# A minibinder against a helix-turn-helix regulator

The starting design was a 63-residue minibinder that could not be placed reliably on its target, a helix-turn-helix transcriptional regulator from Alphaproteobacteria (possibly a single domain of it). All structures and binding effects here came from computation, not measurement.

Target sequence: MVNQDDDLLRRNKKMPHPTDVHVGHRLREVRIMRGLTQTQLGERLGISFQQVQKYEKGTNRIGSSRLWDMCGILDVPVSFFFEGLGDEKADDEKISRRALQLAKELDRIADDDVKTNFLQLLKVYNTN

Starting design: PPPPLSPSSVARLFLRFFAGLPRPAKKMLLKDHRKPIRAILGPAALAALEAEFEEEEEEEEEQ

Predicted complex (target, then binder):
């Protein structure tokens, strides 16, 4: 069987591009912020929710015409999907860097009630 | 000093935190702690998050 080299190539060809992963994560965030389920977004785009899931994971590349349609549906400029791209040296490097970044961003929450809610959710998680 | 986070930036911070949680923790927070999550996300975004979690739960049960 000559499948080992083919399997490695298939795995490498199926690895998501980091840009597609970033765009997909931005898509998921704004979809939720707009109060849309994956099914509802898929209905507006004319695709299945499974395709929306693949876009959001970055495992299916979003074509330029599809991205434009998303901008209209979600009411964001195209640039929204690329904000922060290139600032990430690697999400993979750094559990400690992510923890530090989370702590810095929690300090920046101006609304004390929202900050307290967030901290309480963190405490509940840690005790369970 | 850096500027405060906008409400939408706070919501996105929560969504990134939530996405990294194990599934039992996601379930517990959505079941038992909806009020603070709603205060962070608003009702429409919380409903979308709950629908996403239910779809993920169905996929896991099929496996």
């Amino acid at each position: 069987m000559v499948n080992q080299d083919d399997d490695l190539l298939r795995r490498n060809k199926k690895m998501p591009h980091p840009t597609d992963v970033h765009v997909g994560h931005r898509l998921r965030e704004v979809r939720i912020m707009r109060g849309l389920t994956q099914t509802q977004l898929g209905e507006r785009l004319g695709i299945s929710f499974q395709q929306v899931q693949k876009y959001e994971k970055g495992t299916n590349r979003i074509g330029s015409s599809r991205l434009w349609d998303m901008c209209g549906i979600l009411d964001v400029p195209v640039s929204f999907f690329f904000e922060g791209l290139g600032d990430e040296k690697a999400d993979d490097e750094k559990i400690s860097r992510r923890a530090l970044q989370l702590a810095k961003e929690l300090d920046r929450i101006a609304d004390d009630d929202v900050k307290t809610n967030f901290l309480q959710l963190l405490k509940v998680y840690n005790t369970n | 000093p850096p500027p405060p986070l906008s409400p939408s930036s706070v919501a996105r911070l929560f969504l990134r935190f939530f996405a990294g949680l194990p599934r039992p923790a996601k379930k517990m927070l959505l079941k038992d702690h909806r009020k603070p999550i709603r205060a962070i996300l608003g009702p429409a975004a919380l409903a979308a998050l709950e629908a996403e979690f239910e779809e993920e739960e169905e996929e896991e049960e099929e496996q």

Each variant was built on, and compared with, the best design so far, called the working design.

## Helix 3 and helix 2

Glu52→Asp, in the binder's third helix, was predicted to favor binding. A defined pose emerged, with Asp52 lying against target Arg28 and forming salt bridges to it and Arg31, despite the like charge of target Glu56 nearby. Both side chains are acidic, so the shorter reach of aspartate may have placed the charge better. This variant became the working design.

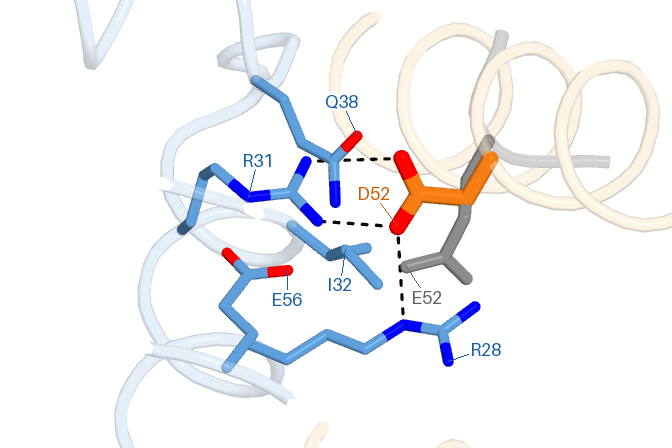
Glu52→Asp near target Arg28, Arg31 and Glu56, with the old side chain gray, the new one orange and target residues blue. In every panel, a dashed line is a polar contact in that particular model; the description keeps to bonds found in a majority of the models.

Pro36→Asn, in helix 2, left the modelled hold neither tighter nor looser. Asparagine kept proline's contacts with target Asn117 and Leu121 and added a hydrogen bond to Gln120, which perhaps only repaid the cost of shedding water. It was not kept.

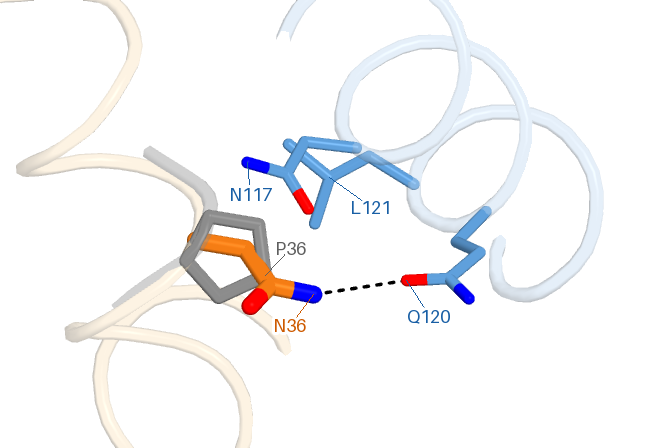
Pro36→Asn beside target Asn117, Gln120 and Leu121.

## Hydrophobic contacts and their charged neighbors

Predicted binding under Phe14→Leu, Leu21→Tyr and Glu56→Trp was impaired. Binder Phe14 had rested on target Phe118 and Leu121, binder Leu21 had met target Tyr125, and binder Glu56 had paired with target Arg28. None of the replacements held a lasting contact. The pose moved, bringing binder Ala19 to target Arg28 and breaking the backbone hydrogen bond between binder Leu5 and target Arg108. No single substitution could be blamed, and all were dropped.

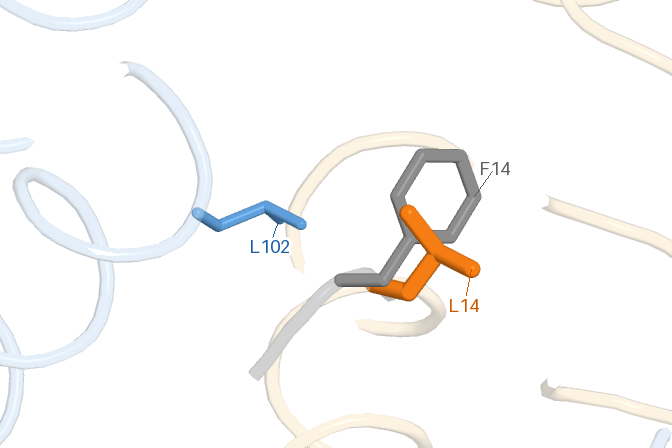
Phe14→Leu near target Leu102, with the old binder overlaid on the new pose.

In the calculations, Glu56→Met appeared to be neutral. The salt bridge to target Arg28 vanished, as did binder Asp52's packing against that arginine, and methionine found no partner. The bridge thus seemed dispensable, possibly because Asp52 still supplied a countercharge. The working design retained glutamate.

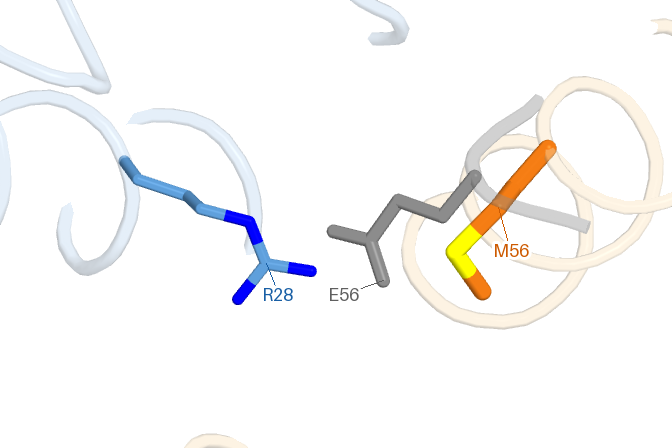
Binder Glu56→Met beside target Arg28.

Together, Ser8→Glu, Met28→Glu and Glu55→Gln favored binding in the model. Where binder Ser8 had grazed target Met33, Glu8 lay against it and formed a salt bridge with target Arg34. Binder Glu28 kept methionine's packing on target Val124 but not Asn128, while binder Gln55 settled onto target Phe49, which glutamate had only brushed. The new charge pair and closer packing were plausible contributors, though neither was isolated. All three substitutions were carried forward.

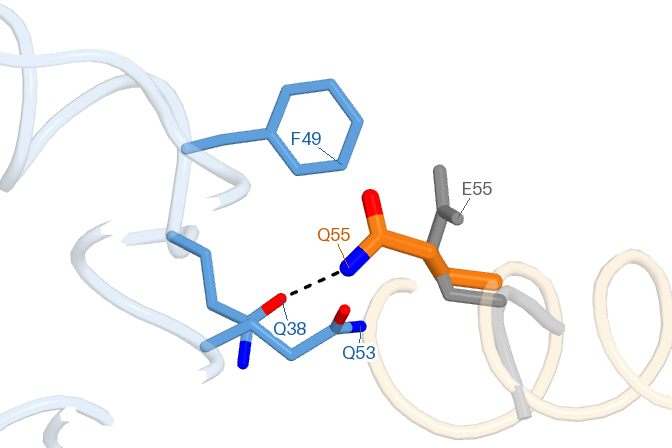
Glu55→Gln among target Gln38, Phe49 and Gln53.

With Glu28→Asp, Leu49→Ala and Glu56→Lys, the predicted hold became far looser. The binder could no longer be placed with confidence. Its Glu28 had touched target Val124, its Leu49 had covered target Ile32, and its Glu56 had paired with target Arg28. Since losing that pair had been tolerated, likelier causes were the shortened side chains or a lysine repelled by the arginine. The variant was discarded.

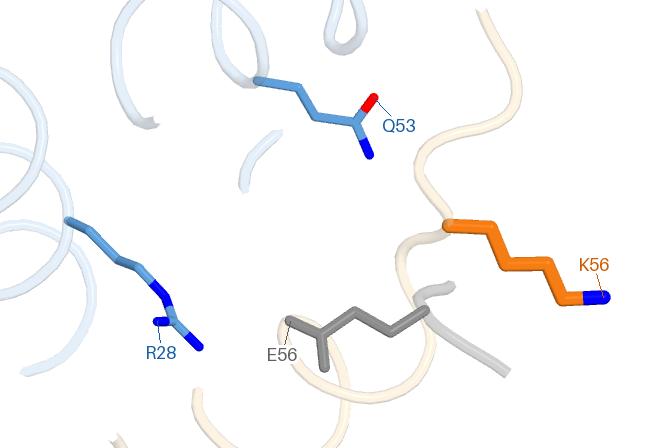
Binder Glu56→Lys with target Arg28 and Gln53.

Computed binding under Pro36→Met, Ala44→Thr and Leu49→Tyr was severely impaired. Binder residue 36 left target Asn117 and Leu121 for Phe118, threonine pressed closer to target Gly35, and tyrosine stayed on target Ile32. The binder shifted, and its N-terminal loop lost backbone hydrogen bonds to target Arg108. The added bulk may have been incompatible with the earlier seating. None of these was kept.

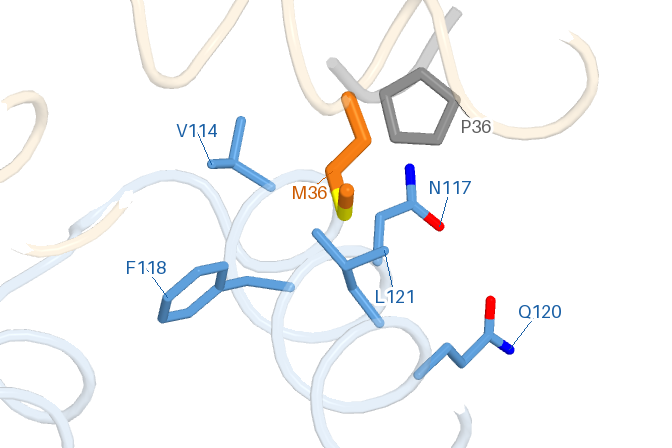
Pro36→Met near target Asn117, Phe118 and Leu121.

By prediction, Phe14→Trp, Ala19→Phe and Ile37→Tyr appeared to compromise binding. Tryptophan lost phenylalanine's contacts with target Phe118 and Leu121, and tyrosine traded isoleucine's packing on target Leu121 for a glancing touch on Leu119. Binder Phe19 newly reached target Arg28 and Ile32, but the pose moved and the backbone bonds to target Arg108 broke again. The variant was dropped. Both a smaller and a larger residue had now lost contact at binder position 14, suggesting a fit to phenylalanine, although neither was tried alone.

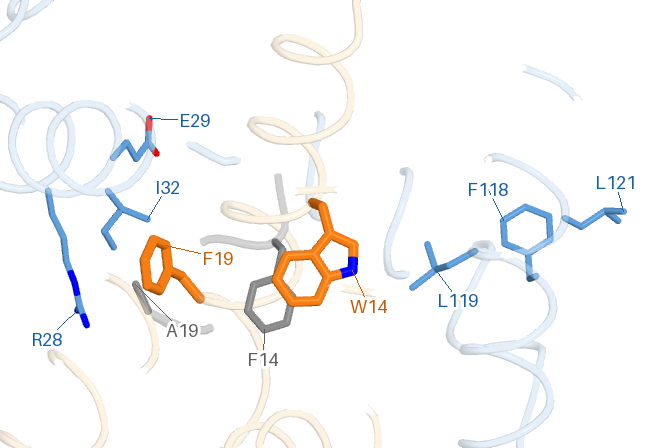
Phe14→Trp and Ala19→Phe with target Arg28, Ile32, Phe118 and Leu121.

Leu15→His, Glu56→Gln and Glu59→Gly were predicted to strongly disfavor binding. No dependable pose remained. Binder Leu15 had nestled among target Glu29, Ile32 and Met33, a largely greasy site that polar histidine probably suited poorly. The binder also gave up the glutamates that had bonded to target Arg28 and Gln53, and glycine may have loosened helix 3. The working design stood.

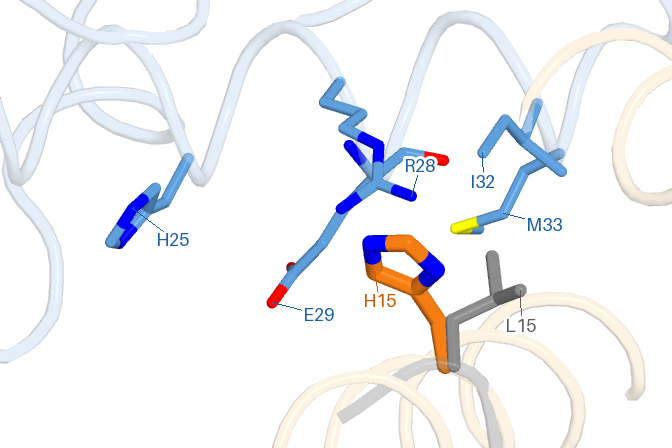
Leu15→His with target Glu29, Ile32 and Met33.

## Helices 1 and 2 and the adjoining loops

Arg12→Leu, Pro36→Asn and Ala39→Val made the computed hold tighter. Leucine kept arginine's packing on target Glu29, Met33 and Phe80 while removing a positive charge near target Arg26. Valine reached target Asp113, Val114 and Asn117, whereas alanine had only skimmed Asn117. Asparagine hydrogen-bonded to target Asn117 and Gln120, and binder Ile37 eased away from target Leu121. Because Pro36→Asn alone had been neutral earlier, relieved repulsion or valine's fuller packing seemed the likelier explanation. All three entered the working design.

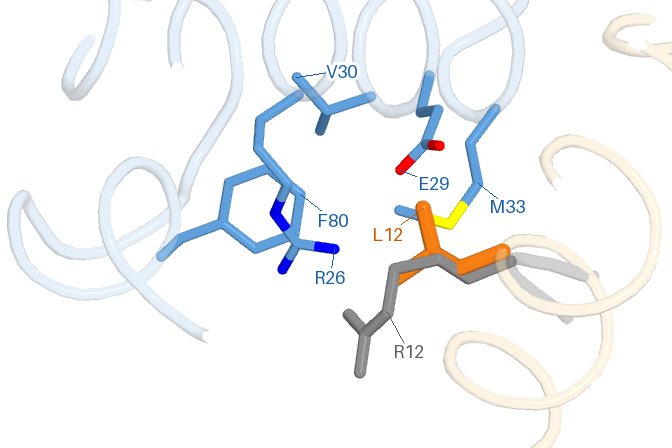
Arg12→Leu among target Arg26, Glu29, Met33 and Phe80.

Modelled binding under Pro2→Gly, Leu21→Ala and Lys27→Arg was preserved. Glycine retained little of proline's contact with target Arg108, alanine still met target Tyr125, and binder position 27 stayed unengaged. New contacts with target Tyr125 and Asn128 may have offset the loss of binder Asn36's hydrogen bonds and of binder Phe17's packing on target Phe118. The substitutions were not adopted.

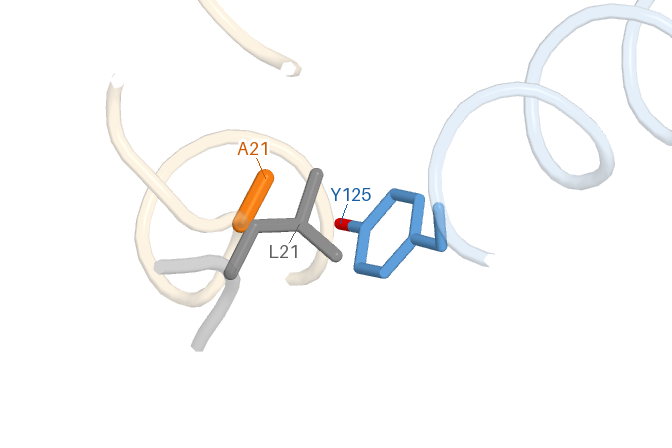
Leu21→Ala beside target Tyr125.

In the model, Leu5→Phe, Leu12→Val and Arg16→Ser appeared to weaken binding. Binder Phe5 kept leucine's contacts and added target Ile109. However, valine no longer reached target Glu29, and serine lost arginine's salt bridge to that same residue. Releasing Glu29 may have outweighed the removal of a like charge near target Arg26. The variant was set aside.

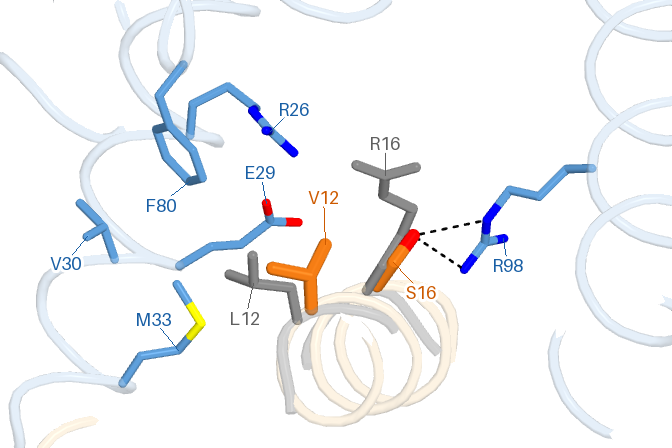
Leu12→Val and Arg16→Ser near target Arg26, Glu29, Met33 and Phe80.

Ile37→Val, in helix 2, had a neutral influence on predicted binding. Either side chain only brushed target Leu121, so the missing carbon probably mattered little. Binder Phe17 gained contact with target Tyr125 without evident benefit, and isoleucine stayed.

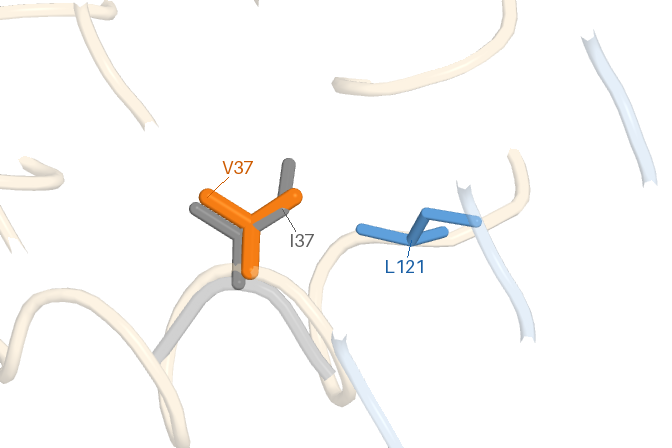
Ile37→Val beside target Leu121.

After Leu13→Ala, Phe17→Ile and Pro22→Ser, the expected hold was about the same. Alanine lost leucine's packing on target Leu102, Glu105 and Phe118. Isoleucine merely grazed target Phe118, where phenylalanine had engaged both it and Leu122, and serine let go of target Tyr125. The contacts did not explain why these losses cost so little. The working design was unchanged.

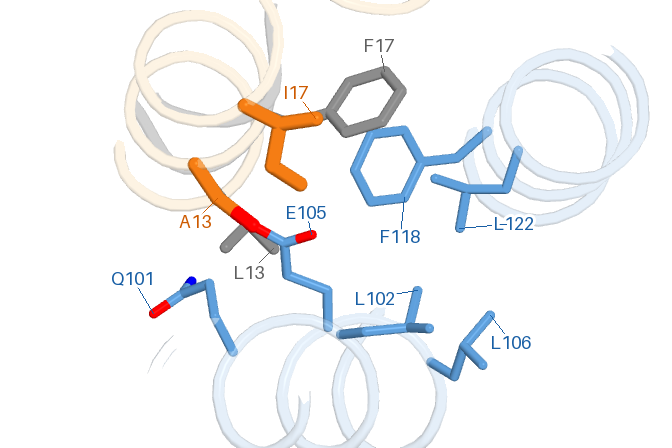
Phe17→Ile and Leu13→Ala with target Leu102, Glu105, Phe118 and Leu122.

Binding under Ala11→Arg, Arg16→Glu and Ile40→His was predicted to be impaired. Binder position 11 remained on target Met33. The charge reversal at binder position 16 put an acid beside its former partner, target Glu29, though it gained a salt bridge to target Arg98. Histidine kept isoleucine's contact with target Phe118 but lost Asn117. Repulsion from Glu29 would fit the earlier serine result, but neither substitution was isolated. This variant was also dropped.

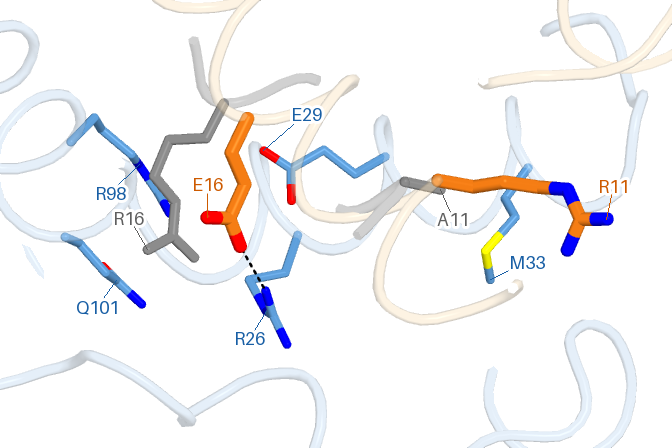
Arg16→Glu and Ala11→Arg near target Arg26, Glu29, Met33 and Arg98.

On its own, Phe17→Ile appeared neutral in the calculations. Isoleucine maintained contact with target Phe118 and Leu122 and added Leu102, suggesting that an aromatic ring was unnecessary here. Elsewhere, binder Val10 reached target Phe118, while binder Asn36 lost its hydrogen bonds and binder Val39 left target Val114. Phenylalanine was retained.

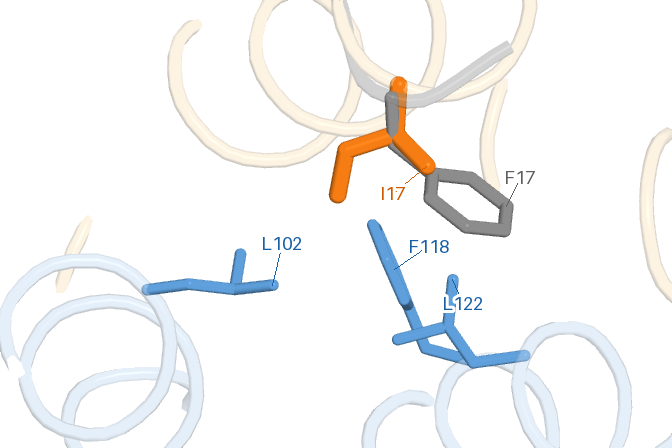
Phe17→Ile among target Leu102, Phe118 and Leu122.

## The whole interface

The best design combined Ser8→Glu, Arg12→Leu, Met28→Glu, Pro36→Asn, Ala39→Val, Glu52→Asp and Glu55→Gln. It was predicted to bind far better than the start, with a confidently modelled interface.

Final design: PPPPLSPESVALLFLRFFAGLPRPAKKELLKDHRKNIRVILGPAALAALEADFEQEEEEEEEQ

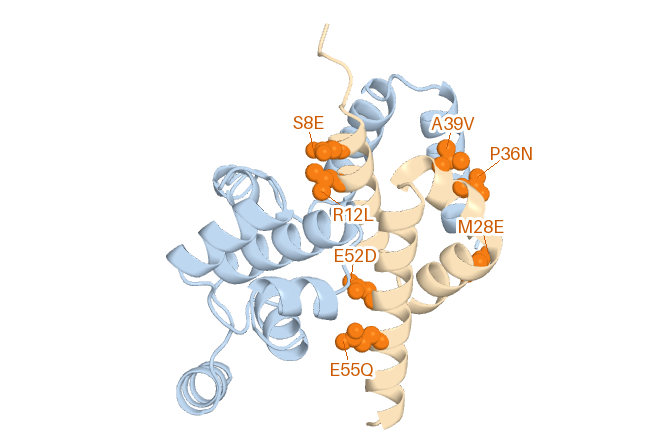
The final complex, with the target pale blue, the binder pale orange and side chains that differ from the start as orange spheres.

The predictions favored a short acid at binder position 52, facing target Arg28 and Arg31, the only gain traced to a single substitution. Around target Ile32 and Met33, they favored leucines at binder positions 12, 15 and 49. Along the target's C-terminal helix, the preferred designs carried binder Phe14 against target Phe118 and Leu121, and branched nonpolar side chains at binder positions 39 and 40. They also matched charges, pairing binder Glu8 with target Arg34 and binder Arg16 with target Glu29, and kept the backbone of binder Leu5 bonded to target Arg108. These further preferences were inferred from grouped substitutions.

Binder positions 17, 36, 37 and 56 each tolerated a lone substitution, and positions 2, 13, 21, 22 and 27 tolerated grouped ones. The predictions disfavored combinations that put like charges against target Arg28 or Glu29, shrank the leucines around target Ile32 and Met33 or made them polar, or introduced bulky side chains and displaced the binder's N-terminal loop from target Arg108.